Scientist: The target is a DUF3368 domain-containing protein from Chloroflexota, and the binder is a 65-residue minibinder.

The target sequence is: MKRIVVCDTGPLLHLSEAGAVHLLAEMGDVYVPPLVVAEFEANSQGWSLPQWAKEIELEKTARQKVERWIQTNQIDEGEAEAIELALQVHADWLLTDDAVARQFAESLGLEVHGSVGALLWGVAMGHIDDRQVARRLLDNLANSTLWVSERVISAAEKAIDNLFE

The starting binder is: MTIKEQIKLVTDIADAKIAIIKKFLSENAGNPGSPGSIRARELLAKVRKEKRHVLAELFAAEFSQ

Predicted starting complex, target first:
């Protein structure tokens, strides 16, 4: 049975900017809520939503929960929709690059990963099987709109090296 | 055990096995087609694949925080 993955706007955008968005399709069935589709298309420069990503509507009762979460947890509407969709579809993974959204989603029992983790997962699984390609994709991600420290990038470089030794 | 500690443990165990296999292959470099050398290269590939499979989930978790 394939893993169910719900993806927020951040990883869609940042992995697209890096040239690594195809790794999401390798993880499993990728679902996105309609607001994430709209946000991705508004912020991309010529990218459409990948055809393997499935837009899934929230159920009516889920939208009421989304409104309360926005008011009480300092998360935006796109993040709240992704989190609720993950609960609705019993997602194995939620992908987001936002720390507040991650902490809230984890408090609800969701397993959460980000763009750097997704890249390293893809390298470890053999979907990127060349060390220099893996390092280039990480450099692309470091130069994307993803906000990430040089310390995290340096640790990720060491992780790539570990995988190829 | 923390994720970092688990990564180190998995890495150390796998790399110790890899070092032993690599030493055998180096000592037998003049006979690469022998059954022992072929089996050692197969084992090396297997150990590397197993290391990577375990580390995939750990790295995803380590870099989500």

What does the site look like?

Colleague: It is mostly helical, with a hydrophobic surface that includes target L120, W121, M125, A159 and L163, and polar groups from R3, R102, H113, N162 and E165. The binder meets it mainly through its second helix. All structures and changes in binding here are computed predictions, not laboratory measurements.

Scientist: Call the best design so far the baseline, and compare each mutant with it. What does K to G at position 51, in the second helix, do?

Colleague: It underperforms in silico. Binder K51 hydrogen-bonds to the side chain and backbone of target N162, and the mutant has no reliable pose. Glycine cannot make those bonds and may also loosen the helix.

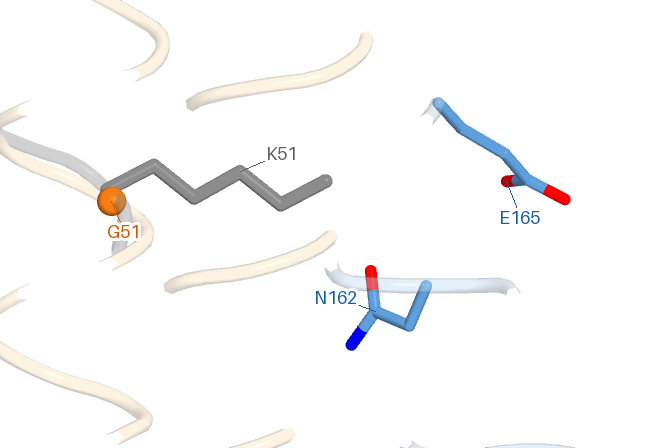
K to G at position 51, overlaid on the baseline pose, with the old side chain gray, the new residue orange, and target N162 and E165 blue. Throughout, dashed lines are the polar contacts of just the one model drawn; a bond that most other predictions lack is treated as absent in the text.

Scientist: And Q to E at position 65, the binder's last residue?

Colleague: This mutant also underperforms. Q65 only grazes target R102, and with glutamate the binder's placement becomes uncertain. An acid might be expected to suit arginine, so the contacts don't explain the result.

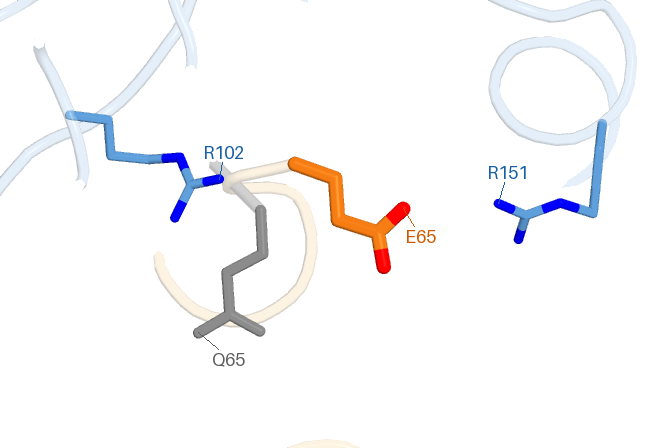
Q to E at position 65, overlaid on the baseline pose, with target R102 and R151.

Scientist: What about A to T at position 60, in the second helix?

Colleague: It underperforms by a wide margin. Binder A60 rests against target H113 and W121, and its backbone hydrogen-bonds to H113. The mutant cannot be placed with confidence. Threonine's polar, beta-branched side chain may suit neither the helix nor this packed spot.

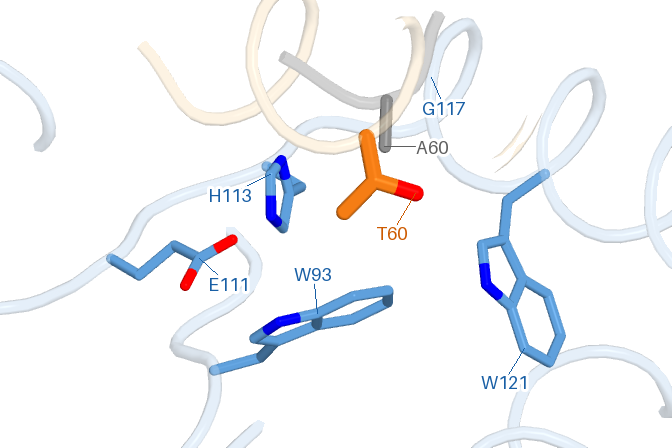
A to T at position 60, overlaid on the baseline pose, with target W93, H113 and W121.

Scientist: How does S to N at position 64, in the tail, fare?

Colleague: It comes out about level. Serine only brushes the target, whereas asparagine packs against target R102 and H113 and hydrogen-bonds to E106 and the V112 backbone. Meanwhile binder L55 loses its packing against target L163, which may offset the gains. Serine stays.

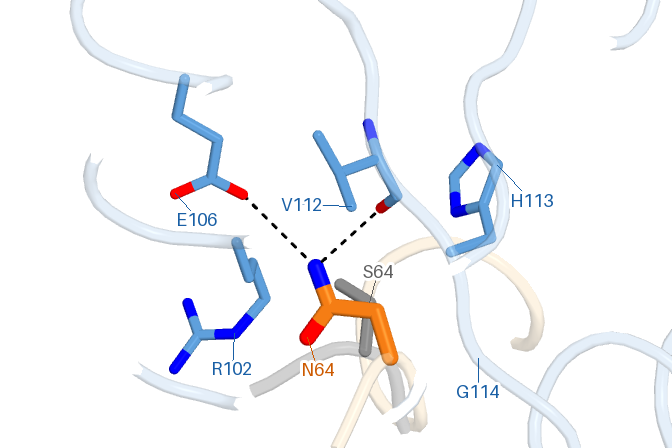
S to N at position 64, with target R102, E106, V112 and H113.

Scientist: Back in the second helix, what follows from E to I at position 57?

Colleague: The mutant underperforms in silico. Binder E57 forms a salt bridge with target R3, though it also lies near the like-charged E111. Isoleucine removes attraction and repulsion together, and no dependable pose emerges. A hydrophobic group probably sits poorly among these charges.

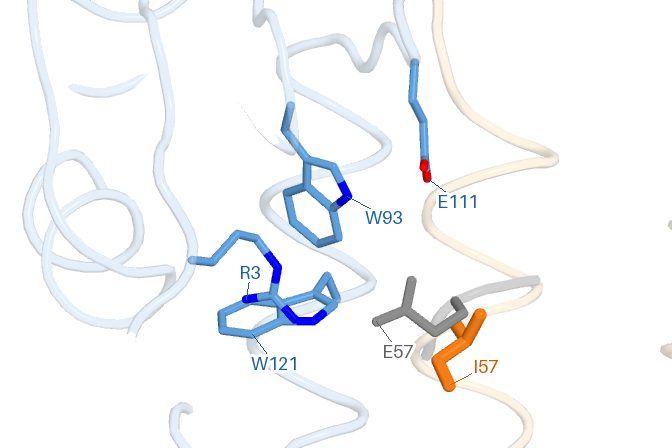
E to I at position 57, with target R3, W93, E111 and W121.

Scientist: And F to V at position 59?

Colleague: That underperforms heavily. The ring of binder F59 lies against target L120, A159 and L163. Valine is hydrophobic too, but probably too short to span that patch, and the prediction settles on no clear arrangement.

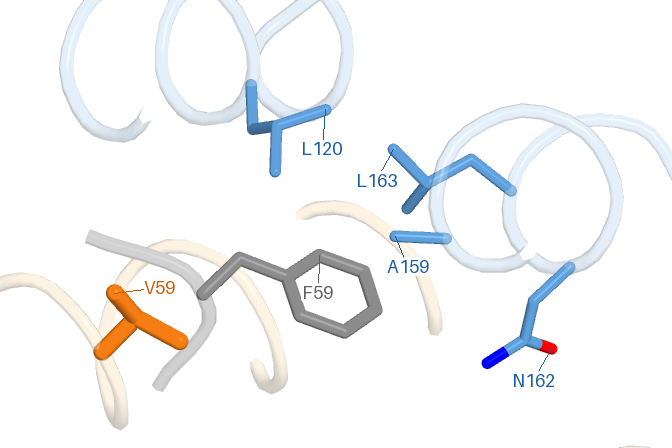
F to V at position 59, overlaid on the baseline pose, with target L120, A159 and L163.

Scientist: One helical turn along, what does F to D at position 63 do?

Colleague: It also underperforms badly. Binder F63 nestles among target V116, L120, V152, A155, A156 and A159, all nonpolar. The mutant has no trustworthy pose, plausibly because aspartate would leave this pocket underfilled while burying a charge.

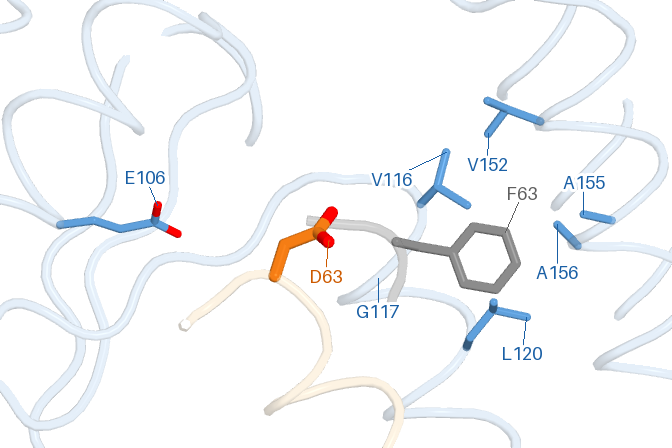
F to D at position 63, overlaid on the baseline pose, with target V116, L120, V152, A155 and A156.

Scientist: What about D to N at position 15, in the first helix?

Colleague: This one outperforms in silico and becomes the baseline. Binder D15 has no consistent target contact, and N15 just reaches target E165. Swapping an acid for a similarly sized neutral amide may relieve repulsion from that glutamate, since charges act beyond touching distance.

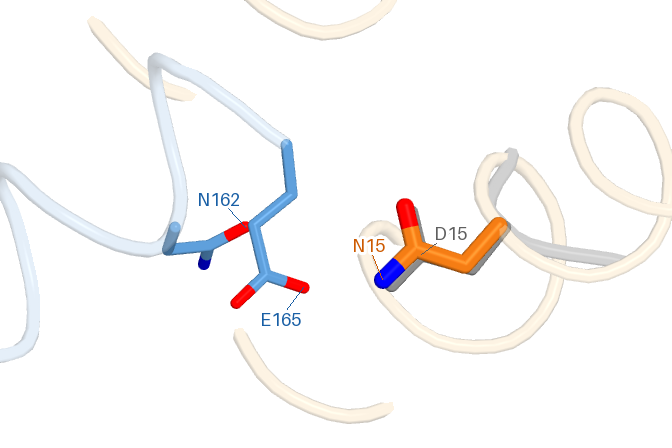
D to N at position 15, with target N162 and E165.

Scientist: With N15 in place, how does F to Y at position 59 compare?

Colleague: It outperforms the baseline and is carried forward. Tyrosine keeps the ring's packing against target L120, A159 and L163 and adds a hydrogen bond to N162. The likely advantage is that its hydroxyl finds a polar partner at the edge of the hydrophobic patch.

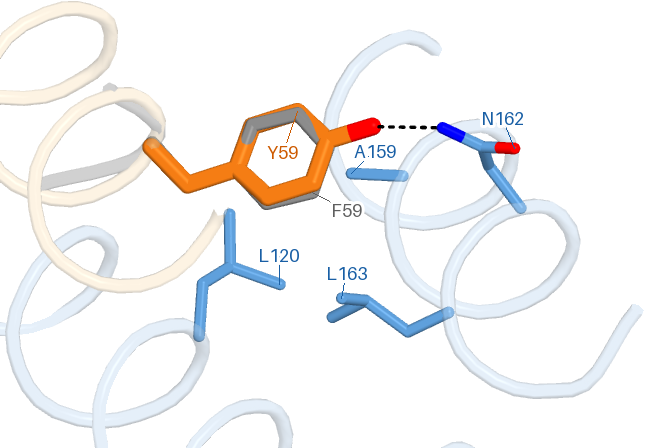
F to Y at position 59, with target L120, A159, N162 and L163.

Scientist: And K to R at position 51?

Colleague: The mutant underperforms severely. In the baseline, lysine packs against target N162 as well as hydrogen-bonding to it, while arginine leaves the pose unresolved. Positive charge alone seems insufficient, and the broad guanidinium group may not fit where lysine's slim tip does.

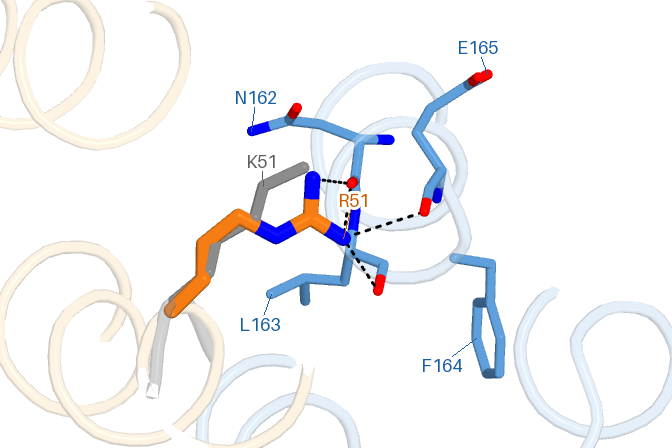
K to R at position 51, with target N162, L163, F164 and E165.

Scientist: What happens with A to L at position 60?

Colleague: Leucine outperforms in silico, joining N15 and Y59 in the baseline. It retains alanine's packing and backbone hydrogen bond with target H113 and also reaches W93, G117 and W121. Elsewhere, binder S64 gains a hydrogen bond to target H113, and binder E57 no longer sits close to target E111.

Leucine appears to fill spare room beside the tryptophans. That suggests threonine's trouble is its branching or polarity rather than its size.

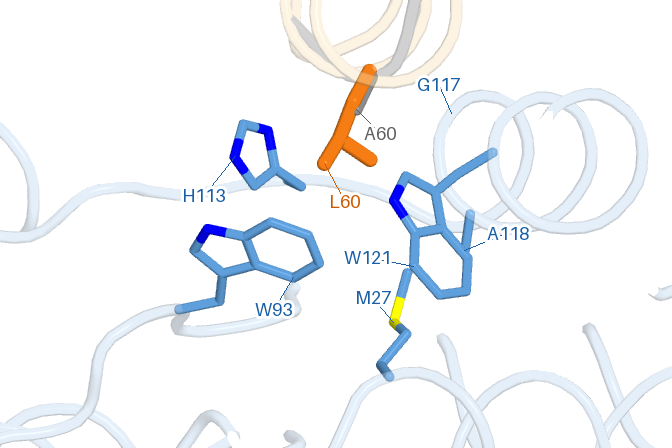
A to L at position 60, with target W93, H113, G117 and W121.

Scientist: How about E to D at position 57?

Colleague: It roughly matches the baseline, so glutamate stays. The shorter aspartate loses the salt bridge to target R3 and merely skims W121. The bridge itself therefore looks dispensable in this baseline. Given the isoleucine result, keeping an acidic or polar group may matter more.

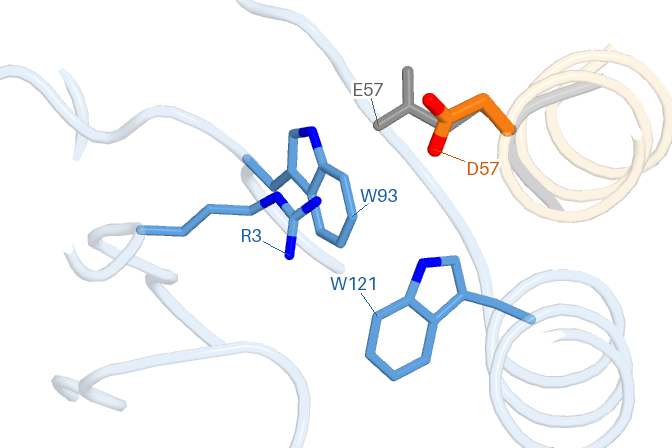
E to D at position 57, with target R3, W93 and W121.

Scientist: And F to Y at position 63?

Colleague: It underperforms by a large margin. The ring still lies against target V116, L120, V152, A155 and A156, and tyrosine adds hydrogen bonds to the A155 and A156 backbone, so the contacts alone don't account for it. Perhaps stripping water from a hydroxyl in this nonpolar pocket costs more than those bonds repay.

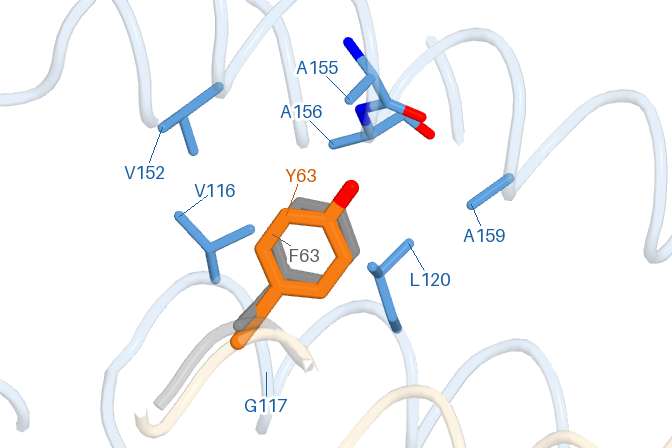
F to Y at position 63, with target V116, L120, V152, A155 and A156.

Scientist: What does A to Y at position 56, also in the second helix, give?

Colleague: A mutant that strongly underperforms in silico. Binder A56 sits against target M125, whereas tyrosine meets L120, W121 and A124. Binder Y59 then loses target L120, and binder L60 loses both its packing with target W93 and its backbone hydrogen bond to H113. The large ring seems to crowd its neighbours out of position.

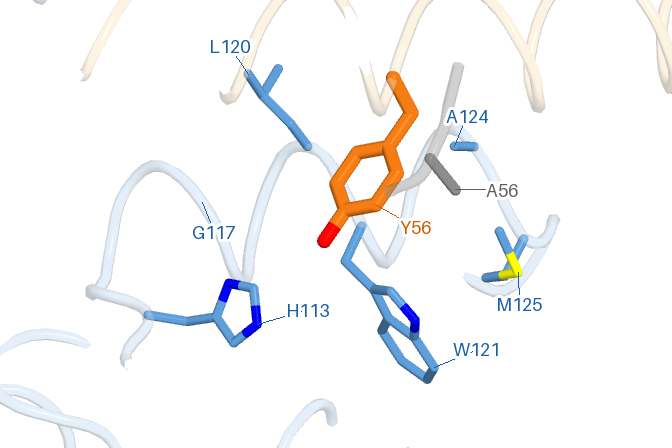
A to Y at position 56, with target L120, W121, A124 and M125.

Scientist: How does K to L at position 51 fare?

Colleague: It underperforms sharply. Leucine makes no lasting target contact, so lysine's bonds to target N162 disappear. Binder T11 also loses its hydrogen bond and packing with N162, and binder N15 loses the hydrogen bond it makes to target E165 in this baseline. Binder A56 gains contact with target W121, apparently too little to compensate. Together with glycine and arginine, this suggests lysine helps hold a polar network in place.

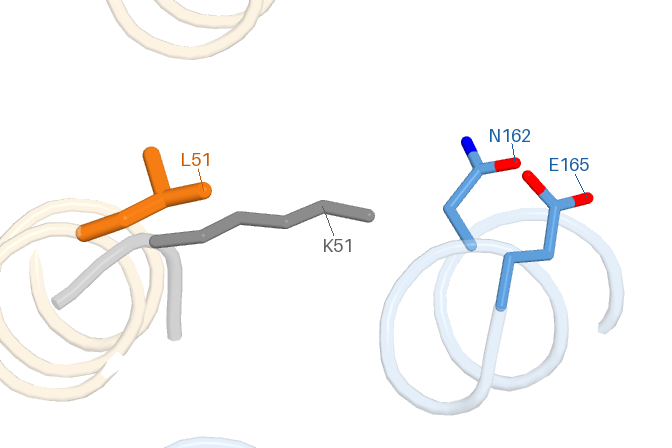
K to L at position 51, with target N162 and E165.

Scientist: And Q to K at position 65?

Colleague: The two are about even, and glutamine remains. In this baseline, the backbone of binder Q65 hydrogen-bonds to target R102, while lysine makes only glancing contact there. That bond seems to contribute little.

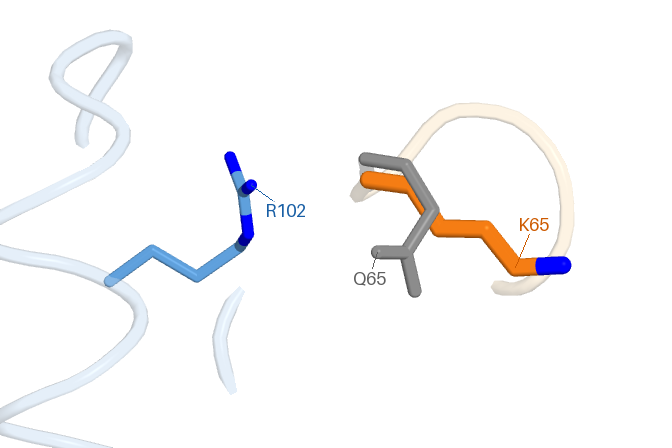
Q to K at position 65, with target R102.

Scientist: What about Y to I at position 59?

Colleague: Isoleucine underperforms. It still packs against target L120 and L163 but gives up A159 and the hydrogen bond to N162. As with valine, a beta-branched aliphatic side chain seems to lack an aromatic ring's reach.

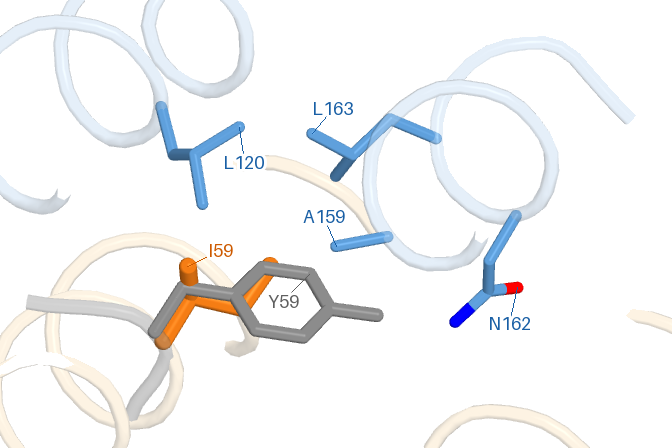
Y to I at position 59, with target L120, A159, N162 and L163.

Scientist: And R to N at position 48, earlier in the second helix?

Colleague: In silico, it underperforms greatly. Binder R48 hydrogen-bonds to the backbone of target E165, while asparagine has no stable contact. Binder N15 also loses its bond to E165, and binder K51 its packing against target N162. New contacts, from binder R52 to the target V123 backbone and from binder Q65 to target R102, do not rescue it. Arginine's length and charge probably suit the target's acidic end.

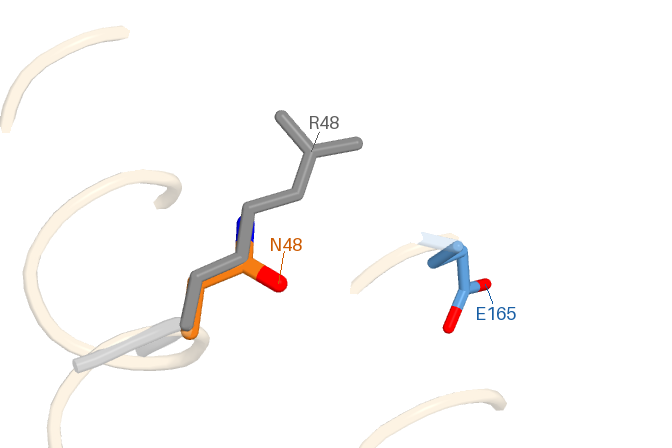
R to N at position 48, with target E165.

Scientist: Which design ranks highest overall?

Colleague: The one combining D to N at position 15, F to Y at position 59 and A to L at position 60. It far outperforms the start in silico, and its interface is predicted with confidence.

Its sequence is: MTIKEQIKLVTDIANAKIAIIKKFLSENAGNPGSPGSIRARELLAKVRKEKRHVLAELYLAEFSQ

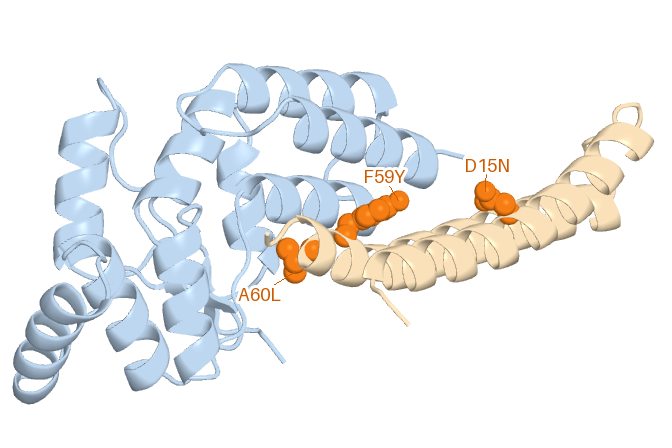
The whole final complex, with the target pale blue, the binder pale orange, and side chains that differ from the start as orange spheres.

Scientist: So what does this target want from a binder?

Colleague: The predictions favor a helix with a closely fitted hydrophobic face: phenylalanine at binder position 63 for the nonpolar pocket, leucine at 60 beside the target's tryptophans, tyrosine at 59 to pack while reaching target N162, and a small alanine at 56. Around target N162 and E165, they favor a polar network of binder K51, R48 and a neutral N15, with T11 also taking part.

Binder positions 57, 64 and 65 tolerate some change, though isoleucine at 57 and glutamate at 65 are disfavored. The predictions also argue against charge or a hydroxyl at 63, the beta-branched residues tried at 59 and 60, a bulky ring at 56, and giving up lysine at 51 or arginine at 48.